The starting design is an antibody Fv modelled against a helical stretch of a prophage protein from Enterobacteriaceae.

Target sequence: MTVNKPMTGEQLDELMTIAVNMQRDSEKVSDRPAAMFAYAVQVAVLELRNLRTNVAAQVADTTSLKHAQA

Starting design: VH: EVQLVESGGGLVQPGGSLRLSCAASGFTVSSYFMHWVRQAPGKGLEWVSAISGSFGVIYYADSVKGRFTISRDNSKNTLYLQMNSLRAEDTAVYYCARFPILVPNSNDDDYVWGQGTLVTVSS VL: DIQMTQSPSSLSASVGDRVTITCQASQDISSYLNWYQQKPGKAPKLLIYDATSLATGVPSRFSGSGSGTDFTFTISSLQPEDIATYYCQQGKLFPVTFGQGTKVEIK

Predicted complex (target, then binder):
């Protein structure tokens, strides 16, 4: 894991899967702090994916506008 | 071409050990969830174990916990299943597979199965 | 753990018949449900993923429907090459679980 590279979409999918299962497993043994952490990771992944989608849409719109003005 | 090839199956006595190998080609094993799934003769499919991609988080079925160990060698692009304390009920064809878990926009290209290797545990 | 209950265990039908197999999950799995075909001596083959999506190269007579806990797999017109065992599989939580299988035969 390096701090210089953004996580790939595949890595975010992997992290979501791990977090969902960690939350379920933590709840089974009443480890509330671990369950809350796992839930927070799920929220963070969803927010990051939404952000990346919004940025990609904005770039595409800008490119299309430049082609239309040429 | 994406491909999985299992090897290492054979006949073993109860209490014995075997190590199964799954050689992957066409993709990097350490980037995906990889699974072992087994099928006893005349029976249905039973999931055995998985290891996640970049983070290497490991999961086991209760029936094999403490006896089986999943691992991988990324330099050989190979998945392993070390099976110890084998029992008659472990007799099965063991499949290596790649498939996603909890992916909302999966793709049929994400699903790859090997042809299996037979493990027989018998006196 | 999520238990997958598949019905029927076996069925026999004529060429051209509509075949329906059901799969019930013990808890909500959204649409994280796959259907496989397995012929004797072969690995499972993915037919349907995400409950309703047809895998590439799979004939259009195969379809899947449902979400949540109740899922249906349909062969609209059974063909001789469709003799196989069919499995559902949930893909939401570990341990990964399969239905017990449905053996489909021709009368």
């Amino acid at each position: 894991m390096t701090v210089n590279k953004p996580m790939t979409g595949e890595q975010l999918d992997e992290l979501m899967t791990i977090a969902v299962n960690m939350q379920r497993d933590s709840e089974k043994v009443s480890d509330r702090p671990a369950a809350m952490f796992a839930y927070a990771v799920q929220v963070a992944v969803l927010e990051l994916r939404n952000l990346r989608t919004n940025v990609a849409a904005q770039v595409a719109d800008t490119t299309s506008l430049k082609h239309a003005q040429a | 071409e994406v491909q999985l090839v299992e090897s290492g199956g054979g006949l073993v006595q109860p209490g014995g050990s075997l190590r199964l190998s799954c050689a992957a080609s066409g993709f990097t094993v350490s980037s995906y969830f990889m699974h072992w799934v087994r099928q006893a003769p005349g029976k249905g499919l039973e999931w055995v174990s998985a290891i996640s991609g970049s983070f290497g988080v490991i999961y086991y079925a209760d029936s094999v916990k403490g006896r089986f160990t999943i691992s991988r060698d990324n330099s050989k692009n190979t998945l392993y299943l070390q099976m110890n304390s084998l029992r008659a009920e472990d007799t099965a064809v063991y499949y290596c597979a790649r498939f996603p878990i909890l992916v909302p926009n999966s793709n049929d290209d994400d699903y790859v199965w090997g042809q299996g290797t037979l493990v027989t545990v018998s006196s | 753990d999520i238990q997958m209950t598949q019905s029927p265990s076996s069925l026999s039908a004529s060429v051209g018949d509509r075949v329906t197999i059901t799969c019930q999950a013990s808890q909500d799995i959204s649409s994280y449900l796959n259907w496989y075909q397995q012929k004797p001596g072969k690995a499972p083959k993915l037919l349907i993923y995400d409950a309703t999506s047809l895998a590439t190269g799979v004939p259009s007579r195969f379809s899947g429907s449902g979400s949540g806990t109740d899922f249906t797999f349909t062969i609209s017109s059974l063909q001789p090459e469709d003799i196989a065992t069919y499995y559902c599989q949930q893909g939401k939580l570990f341990p990964v679980t399969f239905g017990q299988g449905t053996k489909v035969e021709i009368k």

Every structure and every effect on binding here is a computational prediction, not a measurement. Numbering is sequential along each chain; binder residues are marked VH or VL, and unmarked residues are the target's.

CDR-H2 gathers around Glu14, with hydrogen bonds from VH Ser52 and backbone hydrogen bonds involving VH Gly53, Ser54 and Phe55. VH Phe33 lies against Glu14 and Thr17, while CDR-H3 covers Asp13, Met16, Thr17 and Val20. Farther along the helix, CDR-L3 meets Asn21 and Arg24, and VL Asp1 forms a salt bridge with Lys28.

The binder is first changed by VH F99A and VL F94P, and what follows for predicted binding is severe impairment. VL Phe94 rests against Asn21 and makes backbone hydrogen bonds with Asn21 and Arg24, whereas VH Phe99 has no steady target contact. The variant cannot be placed reliably. Proline removes a backbone NH and alanine may undermine CDR-H3, so either could be responsible.

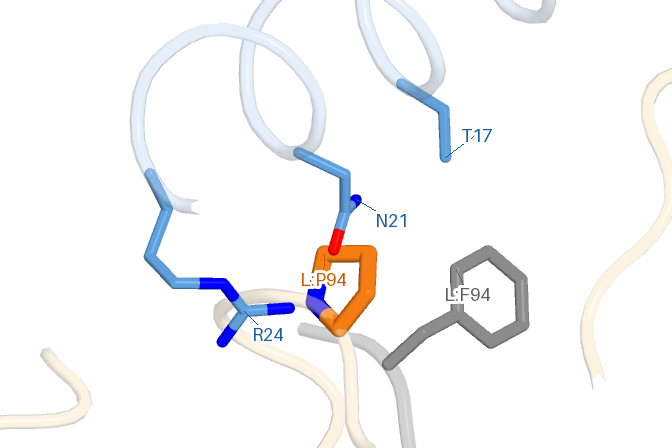
VL F94P overlaid on the parent's pose near Thr17, Asn21 and Arg24, with the old side chain gray, the new one orange and target residues blue. The close-ups each come from a single predicted structure, whose polar contacts are dashed; the text goes by what most predictions agree on, which may be fewer bonds.

Modelled engagement of the target by the VH V103R, VL F94L variant wanes sharply. In the parent, VH Val103 lies against Asp13, which might seem a good partner for arginine. Yet no convincing complex emerges, and the arginine's effect cannot be separated from the loss of the VL ring beside Asn21.

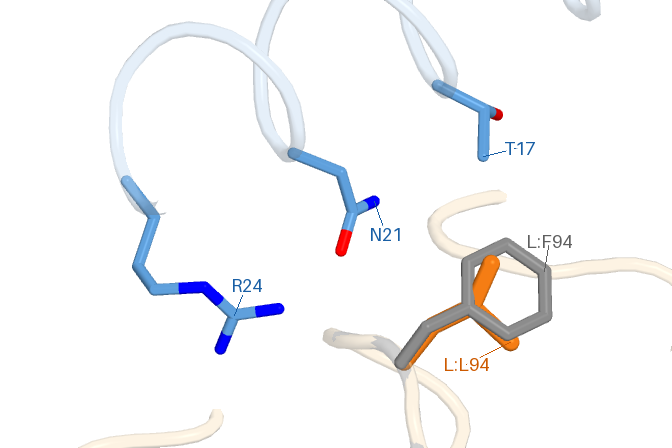
VL F94L superposed on the parent's pose, with Thr17, Asn21 and Arg24.

Under VH S52D and VL F94L, predicted affinity moves steeply downward. The VH Ser52 hydroxyl hydrogen-bonds to Glu14, and aspartate would put one carboxylate against another. Repulsion could explain why the variant finds no settled position, though the VL change may contribute.

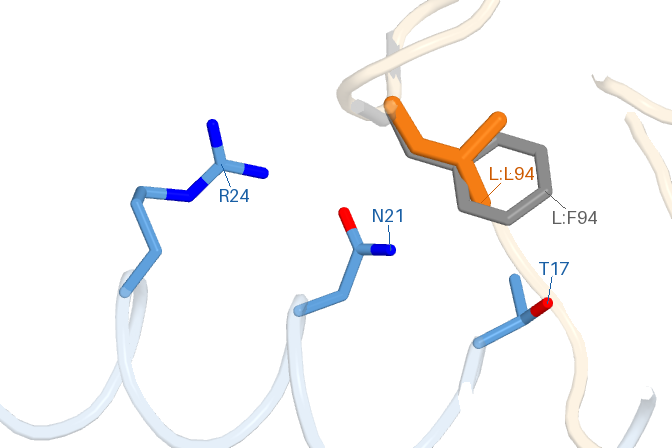
VL F94L beside Thr17, Asn21 and Arg24, laid onto the parent's pose.

The outcome of VH L102R and V103K is a gain in predicted binding. VH Leu102 touched Met16, Thr17 and Val20; arginine keeps only Val20, and VH Lys103 merely grazes Asp13. VL Leu93 picks up Asn21. The thinner CDR-H3 packing does not explain the gain, though positive charge may suit a surface bearing Glu10, Asp13 and Glu14. This variant becomes the parent.

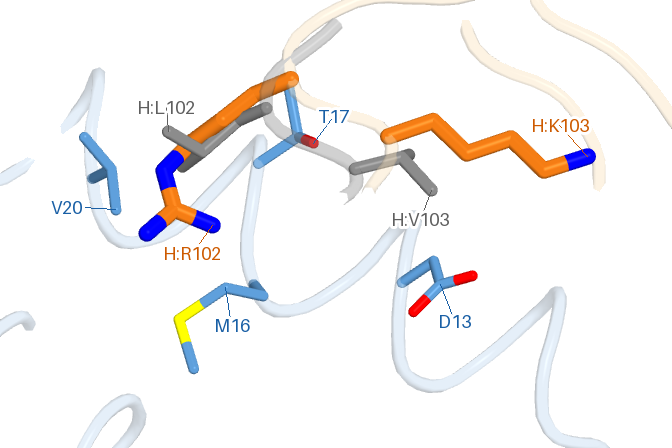
VH L102R and V103K with Asp13, Met16, Thr17 and Val20.

In the variant with VH F99L, VH R102L and VL F94L, computed recognition of the target is poorer. VH Leu102 still meets Val20, VH Leu99 has no steady contact, and VL Leu94 preserves the phenylalanine's contacts, but VL Leu93 loses Asn21. With so little altered at the interface, the cost may lie in lost charge or in weaker aromatic support for the loops.

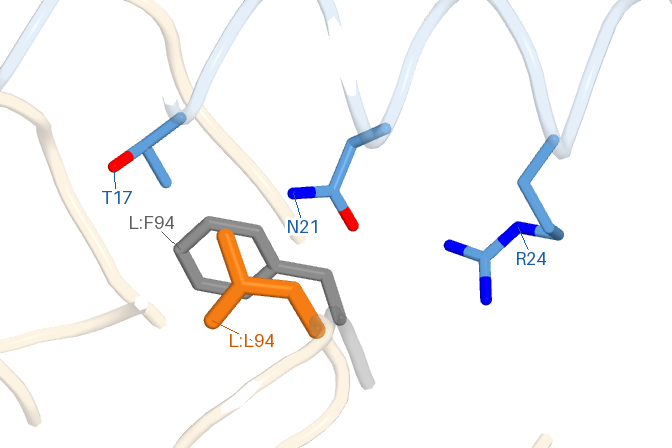
VL F94L with Thr17, Asn21 and Arg24.

The binder is next changed by VH F55M and G56K, and predicted binding is badly impaired. VH Phe55 spreads across Met7, Glu14, Leu15 and Ile18, a largely hydrophobic patch, while VH Gly56 only brushes Glu14. The variant has no dependable placement. Methionine may cover the patch less well than a flat ring, or the turn may need its glycine.

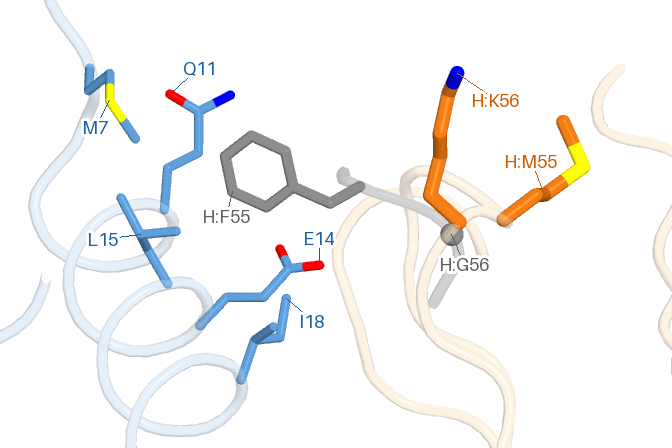
VH F55M and G56K overlaid on the parent's pose, with Met7, Gln11, Glu14, Leu15 and Ile18.

Predicted engagement by the VH R102W, VL F94L variant falls off greatly. Tryptophan keeps the Val20 contact and leucine the backbone bonds to Asn21 and Arg24, while VL Leu93 again loses Asn21. These contacts hardly account for so large a drop; trading a flexible cation for a bulky ring may play a part.

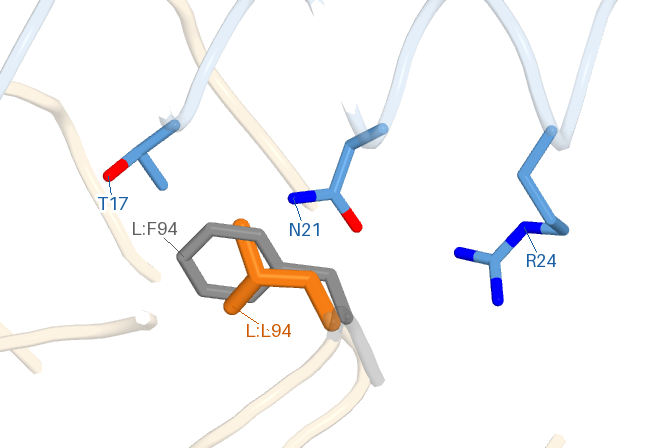
VL F94L next to Thr17, Asn21 and Arg24.

Under VH G53R and V57W, expected affinity moves far downward. VH Gly53 belongs to the backbone cradle around Glu14, and VH Val57 leans on Ile18. Both replacements are much larger, and the complex becomes uncertain. Crowding probably outweighs any attraction between arginine and the nearby acids.

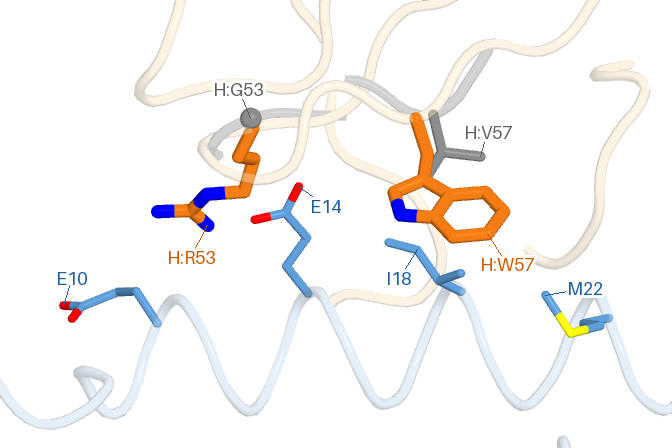
VH G53R and V57W with Glu10, Glu14, Ile18 and Met22.

The outcome of VH F33T and I101V is a large loss of modelled binding. Both parent residues press against Thr17, with VH Phe33 also covering Glu14 and VH Ile101 adding a backbone hydrogen bond to Thr17. Shrinking both may hollow out the middle of the interface, and no clear binding mode remains.

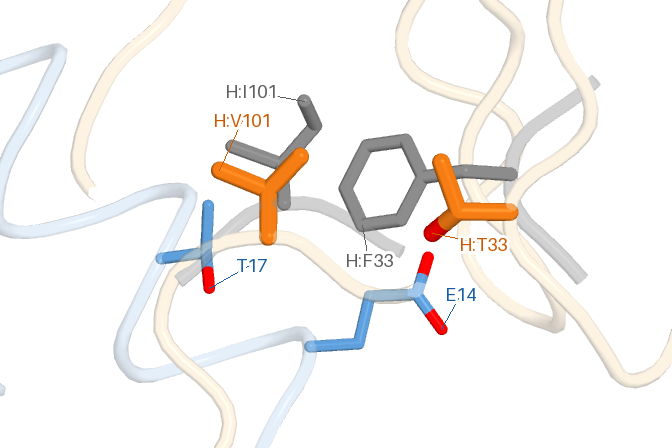
VH I101V and F33T with Glu14 and Thr17.

In the variant with VH P104I, VL L93E and VL F94S, predicted recognition is much poorer. VH Pro104 only skims Asp13, but both VL residues lie against Asn21. Making them polar could strip away that cover, while removing proline could loosen CDR-H3. Without a trustworthy complex, neither explanation can be preferred.

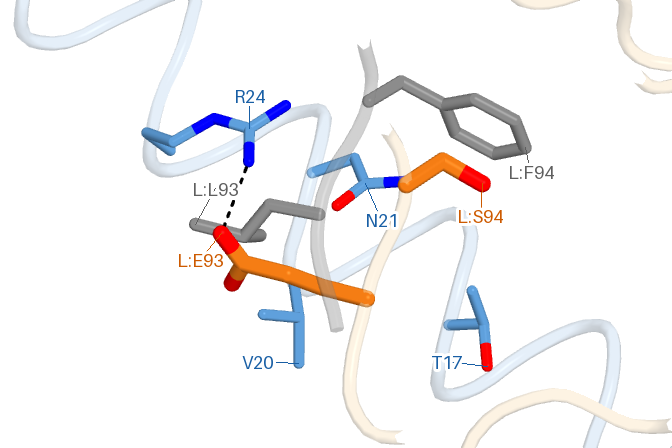
VL F94S and L93E with Thr17, Val20, Asn21 and Arg24.

With the binder changed by VH G53P and I101P, what follows is a heavy loss of computed binding. These positions make backbone hydrogen bonds to Glu14 and Thr17 respectively. Proline cannot donate such a bond and restricts the main chain, which may be why the Fv no longer seats convincingly.

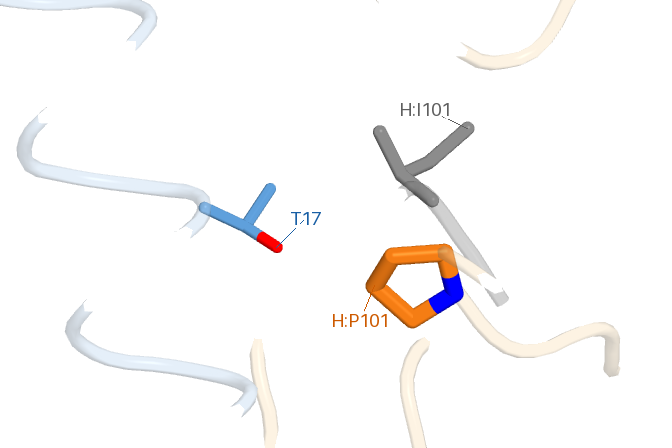
VH I101P beside Thr17, superposed on the parent's pose.

Modelled engagement by the VH G53D, S54L variant weakens drastically. Both parent residues help hold Glu14, and VH Ser54 also hydrogen-bonds to Gln11. The variant's placement is unresolved, but leucine has no hydroxyl to offer Gln11, and aspartate would probably be unwelcome beside Glu14.

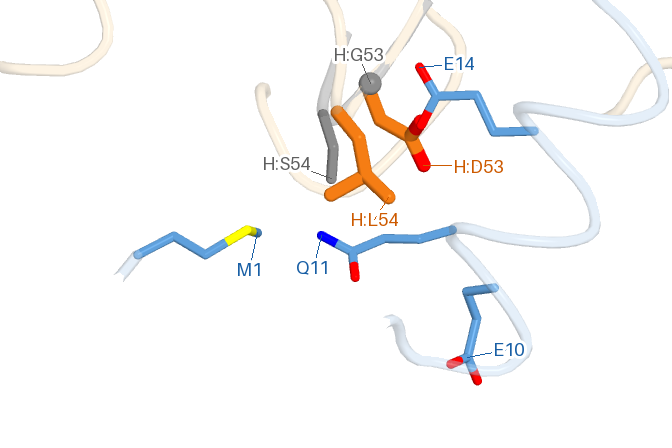
VH S54L and G53D laid onto the parent's pose, with Met1, Glu10, Gln11 and Glu14.

Under VH I101V and N107S, predicted affinity moves upward. Valine retains both the packing and the backbone bond with Thr17, VH position 107 has no steady target contact before or after, and VL Leu93 eases away from Asn21. The contacts do not explain the gain, which may come from loop shape. Valine's acceptability here points toward VH F33T as the problem in the earlier pairing. Both changes are carried forward.

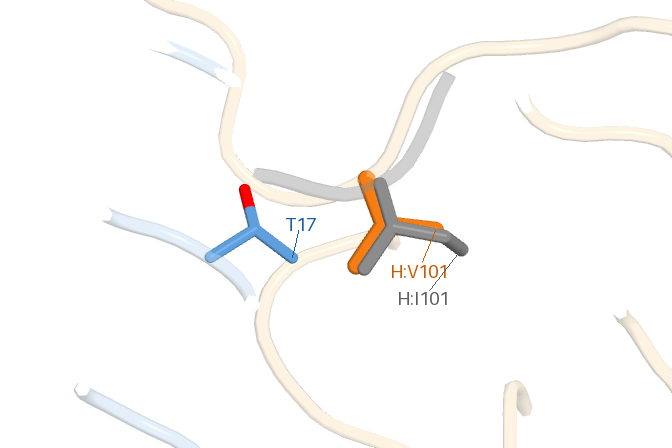
VH I101V with Thr17.

The outcome of VH F33L, F55Y and K103E is a major loss of predicted binding. In this parent VH Lys103 forms a salt bridge with Glu10, which glutamate would be expected to repel. The variant also removes a ring from Glu14 and Thr17 and brings a hydroxyl to the hydrophobic patch around Ile18. Any of these could account for its poorly defined docking.

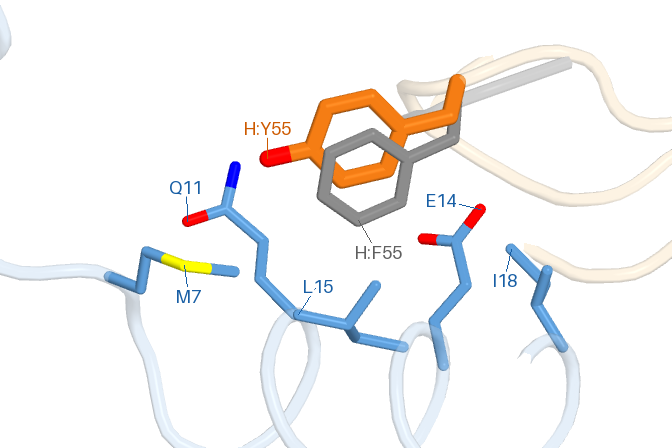
VH F55Y overlaid on the parent's pose near Met7, Gln11, Glu14, Leu15 and Ile18.

In the VH Y59L, VL F94E variant, computed recognition is far poorer. VH Tyr59 makes only glancing contact with Ile18 and Asn21, while VL Phe94 sits against Asn21. Glutamate might look suited to nearby Arg24, but no credible complex forms. Losing both rings around Asn21 may cost more than a charge pair could repay.

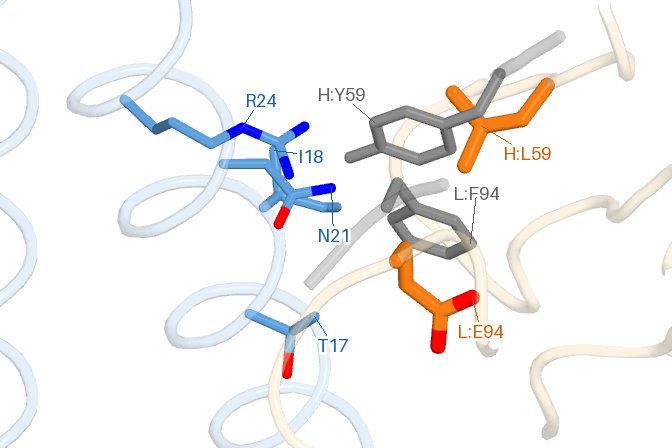
VL F94E and VH Y59L with Thr17, Ile18, Asn21 and Arg24.

The binder is changed by VH G53T and VL L93I, and severe impairment of binding is predicted. VL Leu93 now only brushes Val20, Asn21 and Arg24, so suspicion falls on the branched side chain added to the Glu14 cradle. Like the other variants replacing VH Gly53, this one cannot be positioned with confidence, although none tests that substitution alone.

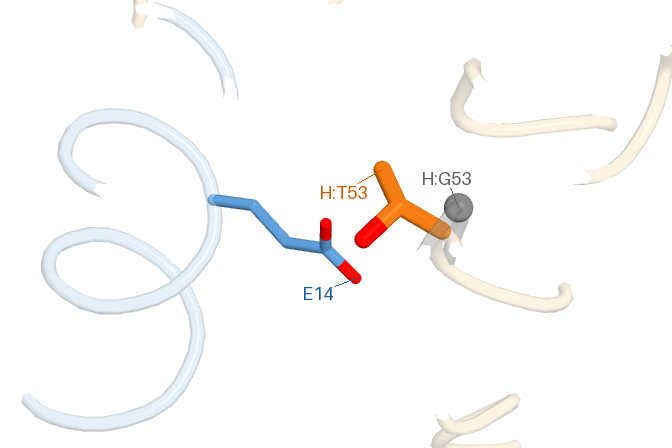
VH G53T beside Glu14, laid onto the parent's pose.

Predicted engagement by the VH R102I, P104Q, S106P variant intensifies. Where arginine met only Val20, VH Ile102 covers Met16, Thr17 and Val20, a good match for an aliphatic side chain, and takes over the backbone bond to Thr17 from VH Val101. VH Gln104 turns a faint Asp13 contact into a backbone hydrogen bond and also lies along Arg49, hydrogen-bonding to it. VH Pro106 has no steady contact but may stiffen the loop.

Elsewhere, VH Tyr32 gains contact with Glu10, VH Lys103 settles against Asp13, and VL Lys92 makes a backbone bond with Asn21, while the salt bridge from VL Asp1 to Lys28 is lost. The three changes share the credit and pass together into the new parent.

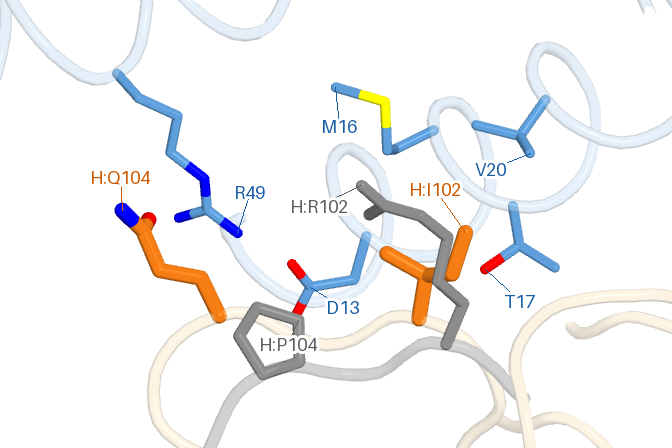
VH R102I and P104Q with Asp13, Met16, Thr17, Val20 and Arg49.

Under VH Y59S and I102N, expected affinity moves downward. VH Asn102 touches only Thr17, and VH Ser59 gives up the light contacts with Ile18 and Asn21. VH Val101 regains its backbone bond, but VH Lys103 loses its salt bridge and VH Gln104 its bonds to Asp13 and Arg49. The isoleucine may therefore anchor the loop for its neighbours, though the serine could also contribute.

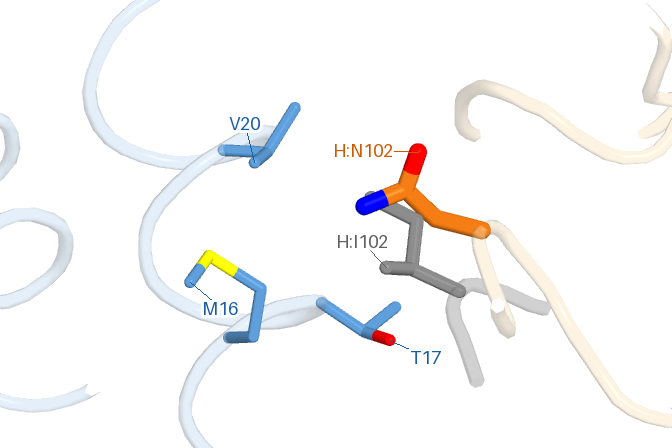
VH I102N with Met16, Thr17 and Val20.

The best design overall carries VH I101V, L102I, V103K, P104Q, S106P and N107S relative to the start, all in CDR-H3. Its interface is modelled confidently, and its predicted binding is far better than the starting design's.

Final design: VH: EVQLVESGGGLVQPGGSLRLSCAASGFTVSSYFMHWVRQAPGKGLEWVSAISGSFGVIYYADSVKGRFTISRDNSKNTLYLQMNSLRAEDTAVYYCARFPVIKQNPSDDDYVWGQGTLVTVSS VL: DIQMTQSPSSLSASVGDRVTITCQASQDISSYLNWYQQKPGKAPKLLIYDATSLATGVPSRFSGSGSGTDFTFTISSLQPEDIATYYCQQGKLFPVTFGQGTKVEIK

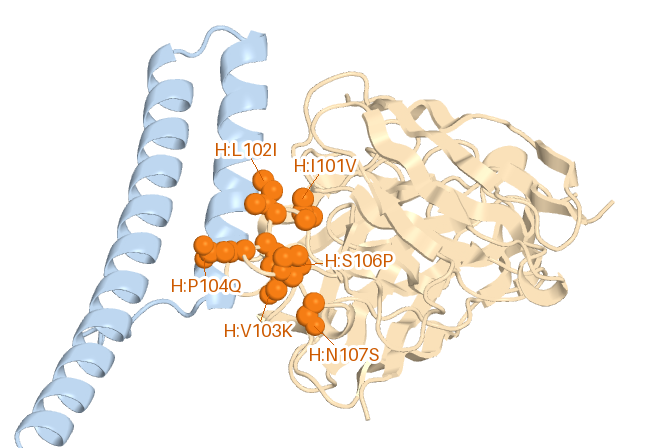
The whole final complex, with the target pale blue, the binder pale orange and side chains that differ from the start as orange spheres.

Against this target, the predictions favor a compact cradle for Glu14, built from VH Ser52, Gly53 and Ser54. They favor phenylalanine at VH 33 over Glu14 and Thr17, at VH 55 over Met7 and Ile18, and at VL 94 beside Asn21. Because changes always came in groups, these individual preferences are inferences.

CDR-H3 offers the room for improvement. The favored arrangement has a small branched residue at VH 101 against Thr17, isoleucine at VH 102 across Met16 and Val20 (though arginine is accommodated), lysine at VH 103 near Glu10 and Asp13, and glutamine at VH 104 reaching Arg49. The predictions argue against acidic residues facing Glu10 or Glu14, side chains at VH 53, proline where the backbone hydrogen-bonds to the target, and removal of the aromatic rings that line the helix.